The surface that the binder covered was a mostly helical stretch of an RGS domain-containing protein from the spider mite family, Tetranychidae. It mixed aromatic and aliphatic side chains with charged ones and ran out into a loop rich in proline and serine near the end of the chain.

Target sequence: MKCPWGRKVFRDFLKCEYSEENILFWLACEDLKNESNPEVIEEKARIIYEDYISILSPKEVSLDSRVREIINKNMVNPSPRTFDEAQLQIYTLMHRDSYPRFINSPMYRKLAQLPSPSRKGSTA

The starting design was a helical minibinder of 90 residues: DSSNYSSEEIESIMEMFFFKQALLEKIEAFLEAGEEDAEEYIEQIISFAQESFLEVAEESESPKVAKVALFFLKKFLNEAEELILEALNQ

This is the structural model for those sequences.
Amino acid sequence: MKCPWGRKVFRDFLKCEYSEENILFWLACEDLKNESNPEVIEEKARIIYEDYISILSPKEVSLDSRVREIINKNMVNPSPRTFDEAQLQIYTLMHRDSYPRFINSPMYRKLAQLPSPSRKGSTA
Amino acid sequence: DSSNYSSEEIESIMEMFFFKQALLEKIEAFLEAGEEDAEEYIEQIISFAQESFLEVAEESESPKVAKVALFFLKKFLNEAEELILEALNQ
């Protein structure tokens, strides 16, 4: 249940913005993608599920019910792609909530020193 | 590597995460533009990325952040290579 009251929506927003589990989940998903051994893939997927997907986990990430259903179906036969849609959703939340702090960071300012292509409207 | 991280460590990891994505986006922009000197600029971006992540790994007081910096460098290089190979395949 996403939020029957405005207070829950506000708390969910703060959890997503400051939650370390989002980046840790994202990193674990990236690690899984590099795996080729079926037994290791299954074990890592199970660990990721217990640590980040289970509603009983203190590190549970905030996911839409649709994405949770996709994961549950994928867990029947886990693959390196088991969590791809959740990973994308979590990336989107991290980008929305934390990217403004990045653009004011020293690393971002260093990016401005790199060349850009001369093509107009280069948002391809 | 599900150890607890401090707030400062998480902030550093998030900064590196977005930095990696931004560098890949710049490489992709040069590949899409197709300019004759794109290869030279892409090499500059790759060298810049290597220098930047290695600096974090070397200067960080956190072994966890240093390890993540090296992990992101490795991921960046693999992803940059994939982008380049896909563009050459077109």

All structures and binding outcomes here were predicted by a computational model, and none was measured. A script chose the replacements, and each step was built on the running best and compared with it. At first this was the starting design, which the model could not place on the target with confidence.

Step 1, F19P/F71L, was predicted to impair binding. Proline took the place of a phenylalanine in the binder's first helix, and leucine replaced another in its third. Proline lacks a backbone amide hydrogen and tends to break helices, so it may have distorted the first helix. However, neither design had a reliable pose, and the two replacements were not tested apart. Both were discarded.

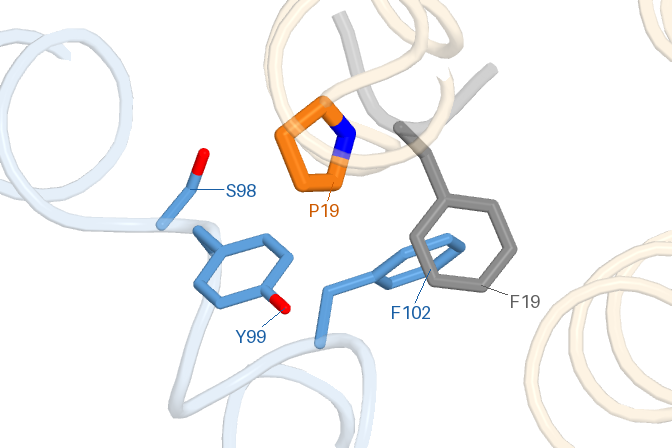
F19P near target Ser98, Tyr99 and Phe102, with the old binder laid onto the new pose, the old side chain in gray, the new one in orange and target residues in blue. Only one of the repeated predictions is pictured each time, with dashes for its possible hydrogen bonds; the discussion ignores those that don't recur across predictions.

With F30Y/F72Y in step 2, predicted affinity was lower. Each replacement added a hydroxyl to an aromatic ring, one in the binder's first helix and one in its third. A hydroxyl can be costly to bury without a partner, but the binder's placement was too uncertain to show whether that applied. The starting design stayed.

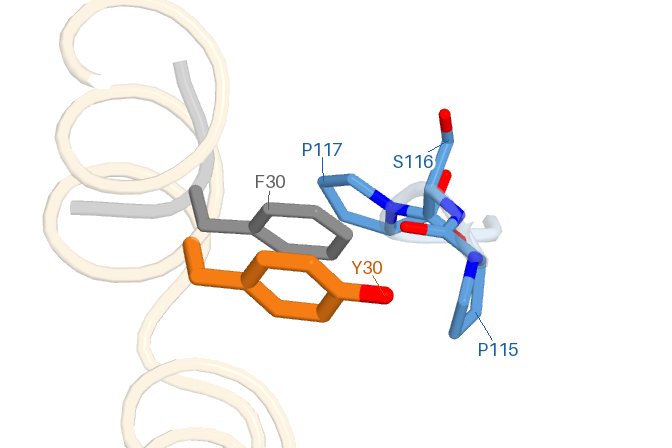
F30Y beside target Pro115, Ser116 and Pro117.

Step 3 tried E15R/F30Y, and the modelled interaction got weaker. The same tyrosine now came with a reversal of charge, from negative to positive, earlier in the first helix. There were still no dependable contacts to explain the loss, and the pair was dropped.

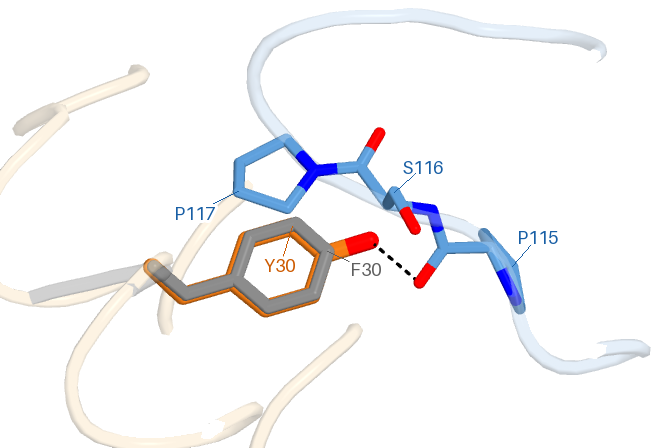
F30Y with target Pro115, Ser116 and Pro117, the old binder superimposed on the new pose.

F17L/F18R, in step 4, was computed to be unfavorable. Two adjacent rings on the binder's first helix gave way to a smaller aliphatic side chain and a long, charged one. This may have removed hydrophobic surface useful for docking, though no settled pose supported that reading. Both phenylalanines were retained.

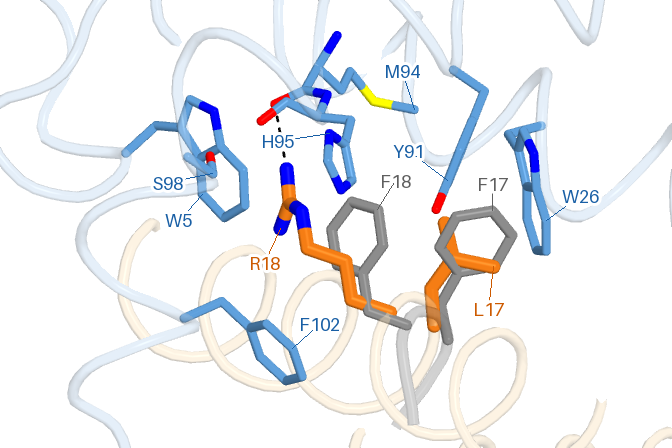
F17L and F18R among target Trp26, Tyr91, Met94, His95, Ser98 and Phe102.

In step 5, F19L left predicted affinity about where it was. Leucine kept this first-helix position hydrophobic and, unlike the proline tried earlier, was well suited to a helix. The binder still found no convincing position on the target, so the tie said little about the value of the ring. Leucine was not adopted.

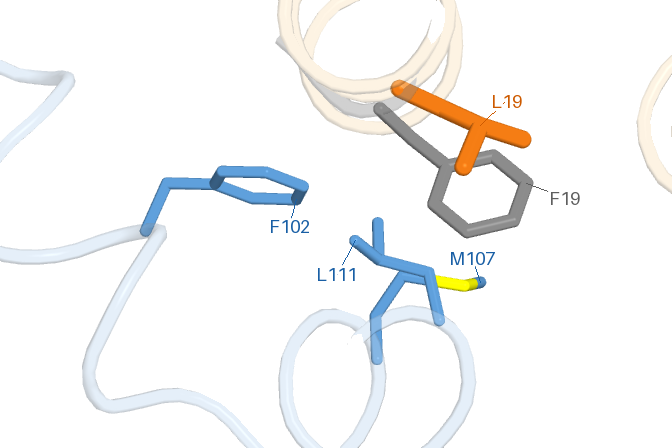
F19L next to target Phe102, Met107 and Leu111.

Step 6, Y5F/E15I, was computed to be roughly neutral. It took a hydroxyl from the loop ahead of the binder's first helix and exchanged an acidic side chain on that helix for a branched hydrophobic one. Making these two positions less polar did not resolve the docking, and the running best was unchanged.

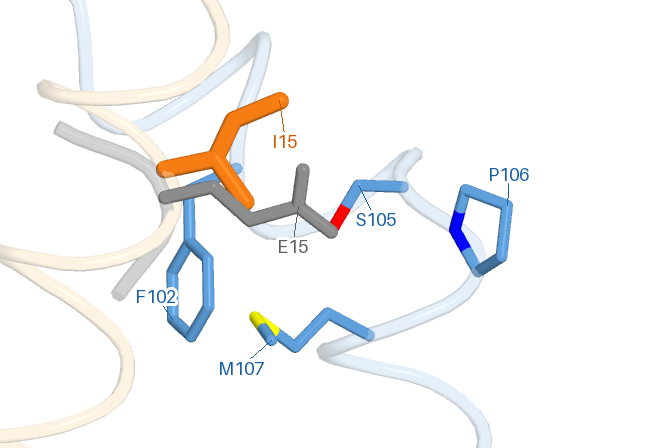
E15I near target Phe102, Ser105, Pro106 and Met107.

The L23N replacement of step 7 made little difference to the modelled interaction. A small polar amide replaced a hydrophobic side chain in the binder's first helix. With neither version reliably docked, no contact could be said to have been gained or lost. Binder Leu23 stayed.

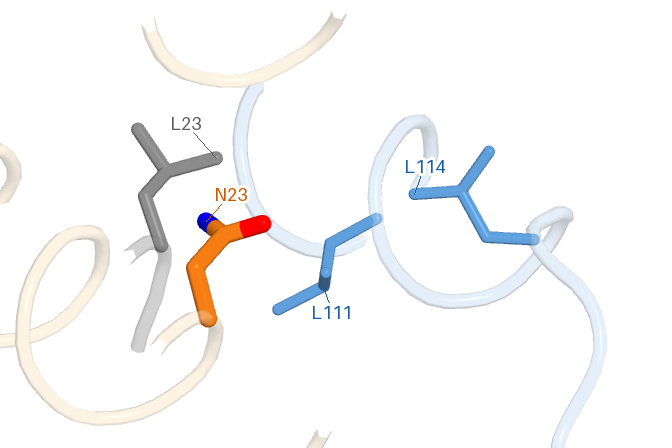
L23N alongside target Leu111 and Leu114.

Step 8 introduced F17R/F30I and gave a lower predicted affinity. The first helix again lost two rings, this time to a charged residue and a branched aliphatic one. As in step 4, the loss of aromatic surface was a possible cause, but the uncertain pose left it unconfirmed. Neither replacement was carried forward.

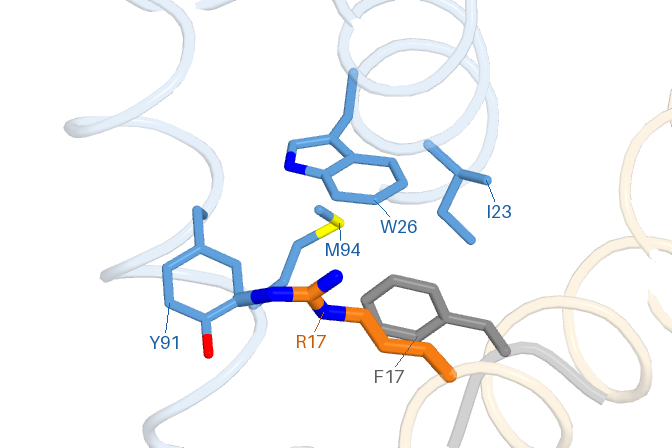
F17R among target Ile23, Trp26, Tyr91 and Met94.

Step 9, F48A/V68T, was predicted to improve binding. The model now placed the binder well enough for its contacts to be read. Binder Ala48, in the second helix, rested against Leu114 in the target's terminal loop, while binder Thr68, in the third helix, had no consistent contact with the target.

One plausible reading was that the bulky phenylalanine had obstructed the approach of that loop, whereas a methyl group left room and still offered a nonpolar surface. Threonine could also have acted indirectly, through the packing of the binder's own helices, so the credit belonged to the pair. This design became the running best.

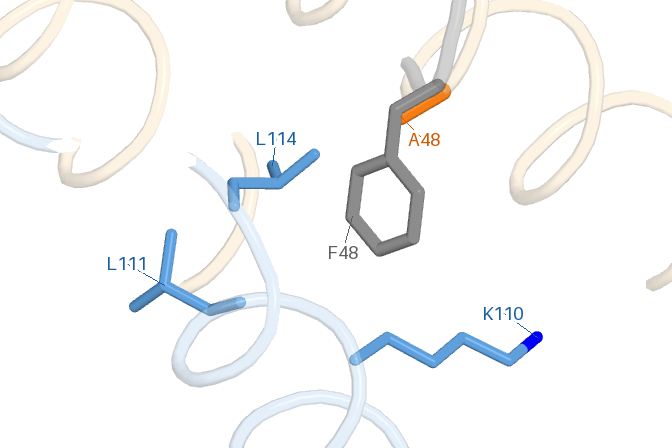
F48A beside target Lys110, Leu111 and Leu114.

After F18Y/F72E in step 10, the modelled interaction got much weaker. In the running best, binder Phe18 lay against target His95, Ser98, Tyr99 and Phe102, and binder Phe72 just grazed target Trp26 and Leu27. The variant no longer docked reliably. The largely aromatic site around binder position 18 may have had no room for a hydroxyl, or a carboxylate at position 72 may have been ill suited to its nonpolar neighbors. Both replacements were rejected.

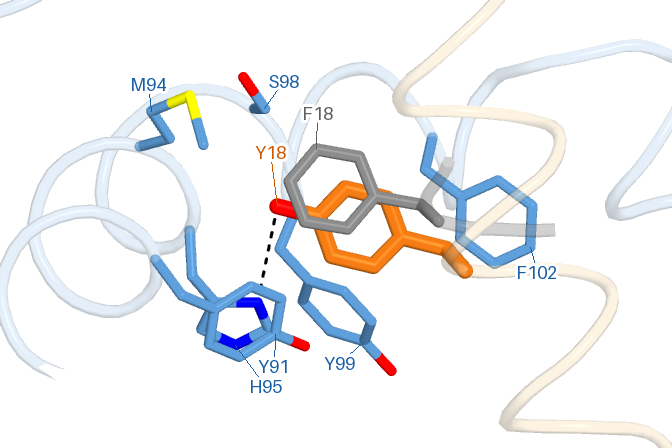
F18Y among target Tyr91, Met94, His95, Ser98, Tyr99 and Phe102.

L23M/F30M was computed to be unfavorable in step 11. Binder Leu23 had leaned on target Leu111, and binder Phe30 had lain along target Pro115, Ser116 and Pro117. With two methionines the pose became uncertain. Since both positions remained hydrophobic, shape probably mattered: methionine is more flexible than leucine and lacks the flat face that a ring presents to proline. The step could not separate the two effects, and the running best stood.

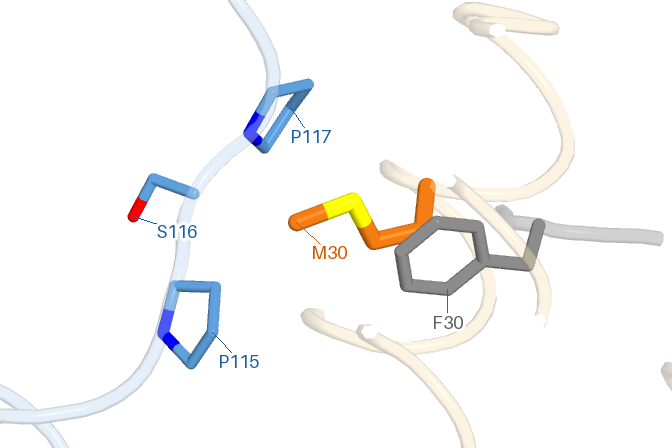
F30M near target Pro115, Ser116 and Pro117.

Step 12 made the single replacement M14Y, and predicted affinity was much higher. On the binder's first helix, Met14 had touched target Ile23 and Met94. Tyrosine kept both contacts, reached target Tyr18, Ser19 and Ser98 as well, and formed a hydrogen bond to the backbone of Ser19. Nearby, binder Glu11 came to rest on target Tyr18, while binder Glu15 lost a hydrogen bond to the backbone of target Met107.

This gain could be assigned to one residue. The ring probably filled the space between two segments of the target more completely than methionine had, and the backbone offered a partner for its polar tip. Tyr14 was carried forward in the new running best.

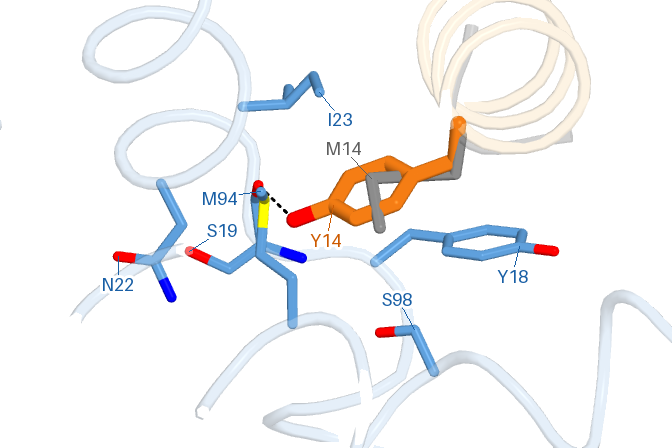
M14Y among target Tyr18, Ser19, Asn22, Ile23, Met94 and Ser98.

In step 13, F18I/F72V was predicted to impair binding severely. Binder Phe18 had been nestled against target Met94, His95, Ser98, Tyr99 and Phe102, and binder Phe72 by now sat against target Trp26 and Leu27. The variant lost its well-defined pose. Both new residues were nonpolar, which suggested that hydrophobicity alone was insufficient and that at least one site needed the size or shape of phenylalanine. As in step 10, the two positions changed together, so their shares were unknown. The pair was discarded.

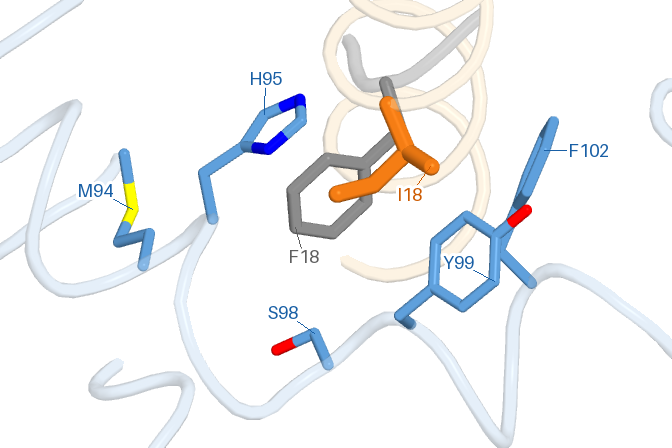
F18I with target Met94, His95, Ser98, Tyr99 and Phe102.

F30Y was tried alone in step 14, where the modelled interaction got weaker. Like the phenylalanine, binder Tyr30 lay along target Pro115, Ser116 and Pro117, and it added hydrogen bonds to the backbone of Pro115 and Ser116. The contacts did not explain the loss. In general, a new hydrogen bond need not be a net gain, because both partners give up bonds to water. Binder Phe30 was kept.

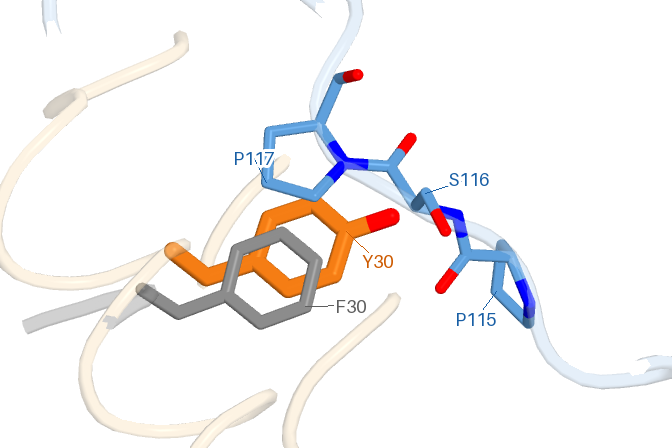
F30Y alongside target Pro115, Ser116 and Pro117.

K20R/A22G, in step 15, was computed to be favorable. Little changed at these two first-helix positions: binder Arg20 only brushed target Trp26, as lysine had, and binder Gly22 kept just a trace of the contact that alanine had made with target Leu111. Between them, binder Gln21 gained a hydrogen bond to target Tyr91. Elsewhere, binder Met16 and Phe71 parted from target Met107 and Asp31, respectively, and binder Lys75 lost its hydrogen bond to target Asn34.

Removing the methyl group may have let the helix settle differently, despite the usual cost of glycine in a helix. The mixed contact changes did not establish this, and arginine could have contributed. Both replacements entered the running best.

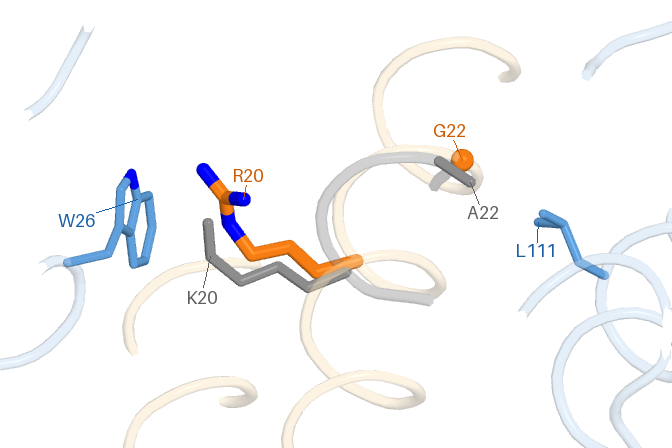
K20R and A22G with target Trp26 and Leu111.

Step 16 applied F30Y to this new background, and predicted affinity was essentially unchanged. The ring again followed target Pro115, Ser116 and Pro117, now with a hydrogen bond to the backbone of Ser116. Near the start of the binder, the backbone of Ser3 lost its hydrogen bond to target Lys59. The effect of the hydroxyl thus seemed to depend on the surrounding sequence, but it had helped in neither background and was left out.

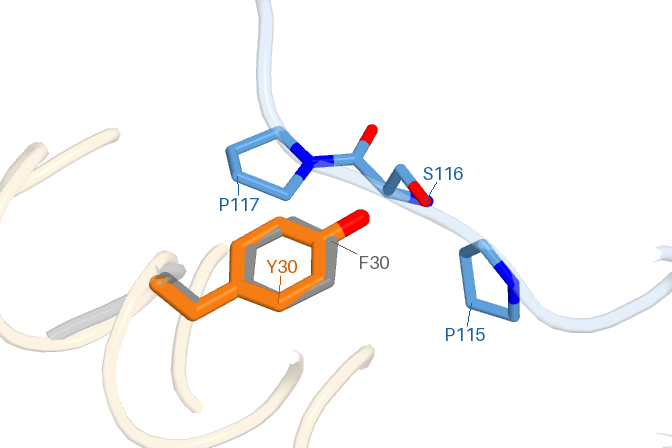
F30Y next to target Pro115, Ser116 and Pro117.

With G22W/F71Y in step 17, predicted affinity was far lower. Where glycine had hardly reached target Leu111, binder Trp22 pressed on target Tyr99, Phe102, Tyr108 and Leu111. Binder Tyr71 kept the phenylalanine's contact with target Leu27 and added packing and a hydrogen bond with target Glu30. Binder Met16 also regained target Met107. Against these gains, binder Phe19 lost touch with target Lys110, and binder Lys26 lost its hydrogen bond to the backbone of target Leu114.

The large indole may have acted as a wedge, making local contacts while disturbing the fit farther along the helix, although a cost from the tyrosine could not be excluded. Neither replacement was kept.

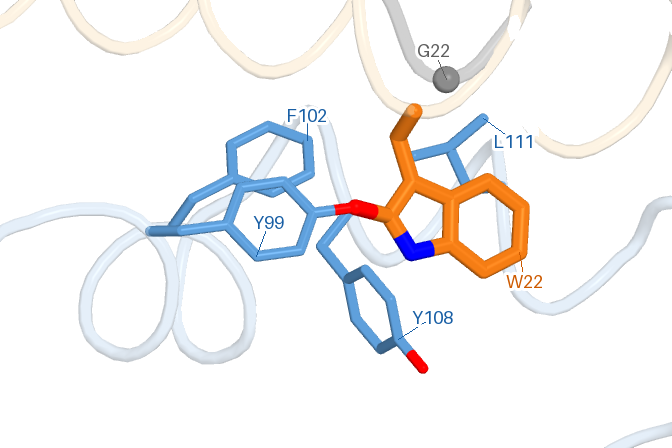
G22W among target Tyr99, Phe102, Tyr108 and Leu111.

Step 18, I13L, left the modelled interaction about as strong as before. Either isomer at this first-helix position rested on target Ile23, suggesting that the site tolerated both branching patterns. Binder Ser2 and Thr68 picked up contacts with target Lys59 and Leu27, respectively, while the backbone of binder Ser3 lost its hydrogen bond to that lysine. Ile13 remained in the binder.

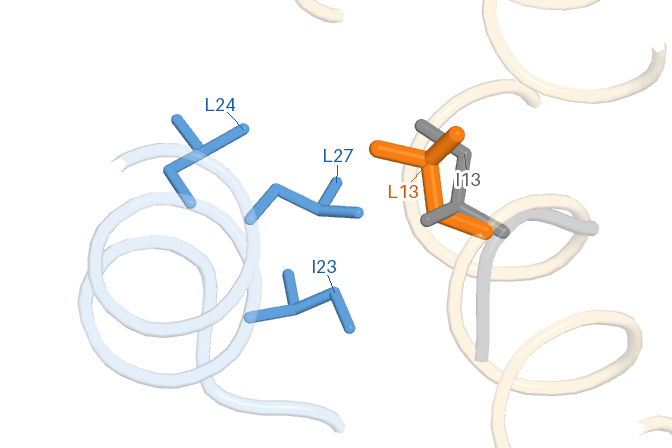
I13L beside target Ile23, Leu24 and Leu27.

The best design overall came from step 15 and carried M14Y/K20R/A22G/F48A/V68T. Its predicted affinity was far higher than that of the starting design, and its interface was modelled with confidence.

Final sequence: DSSNYSSEEIESIYEMFFFRQGLLEKIEAFLEAGEEDAEEYIEQIISAAQESFLEVAEESESPKVAKTALFFLKKFLNEAEELILEALNQ

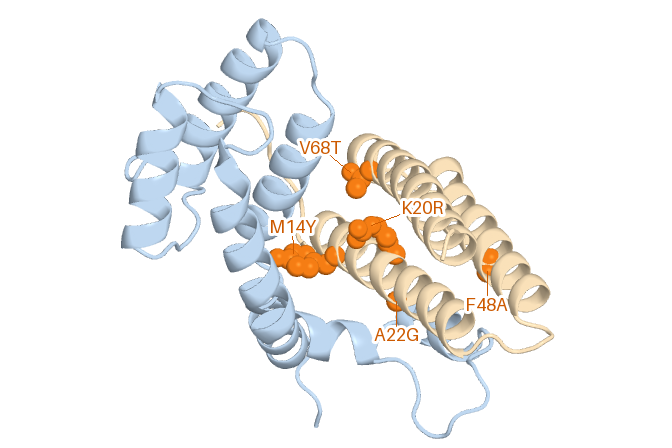
The whole final complex, with the target in pale blue, the binder in pale orange and the side chains that differ from the start as orange spheres.

The predictions favored a binder whose first helix laid a row of aromatic side chains across the target. The clearest preference was for tyrosine at binder position 14, spanning target Ile23 and Met94 and bonding to the backbone of target Ser19. Beside it, binder Phe17 met target Ile23, Trp26, Tyr91 and Met94, binder Phe18 occupied the site around target Tyr99 and Phe102, and binder Phe19 reached target Met107 and Leu111. Binder Phe30 suited the prolines of the terminal loop, and Phe71 and Phe72 on the third helix covered target Leu27. Aliphatic residues filled in around the rings, with isoleucine or leucine at binder position 13 and leucine at 23.

Polar contacts completed the modelled interface, though these positions were never varied. Binder Gln21 bonded to target Tyr91 and His95, binder Lys26 and Glu35 bonded to the terminal loop, and binder Glu55 and Lys75 formed salt bridges with target Lys110 and Glu30, respectively.

On the evidence of paired replacements, the predictions also favored small residues at binder positions 22 and 48, facing target Leu111 and Leu114. They argued against replacing binder Phe18 and Phe72 together, against adding bulk at position 22 along with a hydroxyl at 71, and against giving Phe30 a hydroxyl merely to gain a hydrogen bond.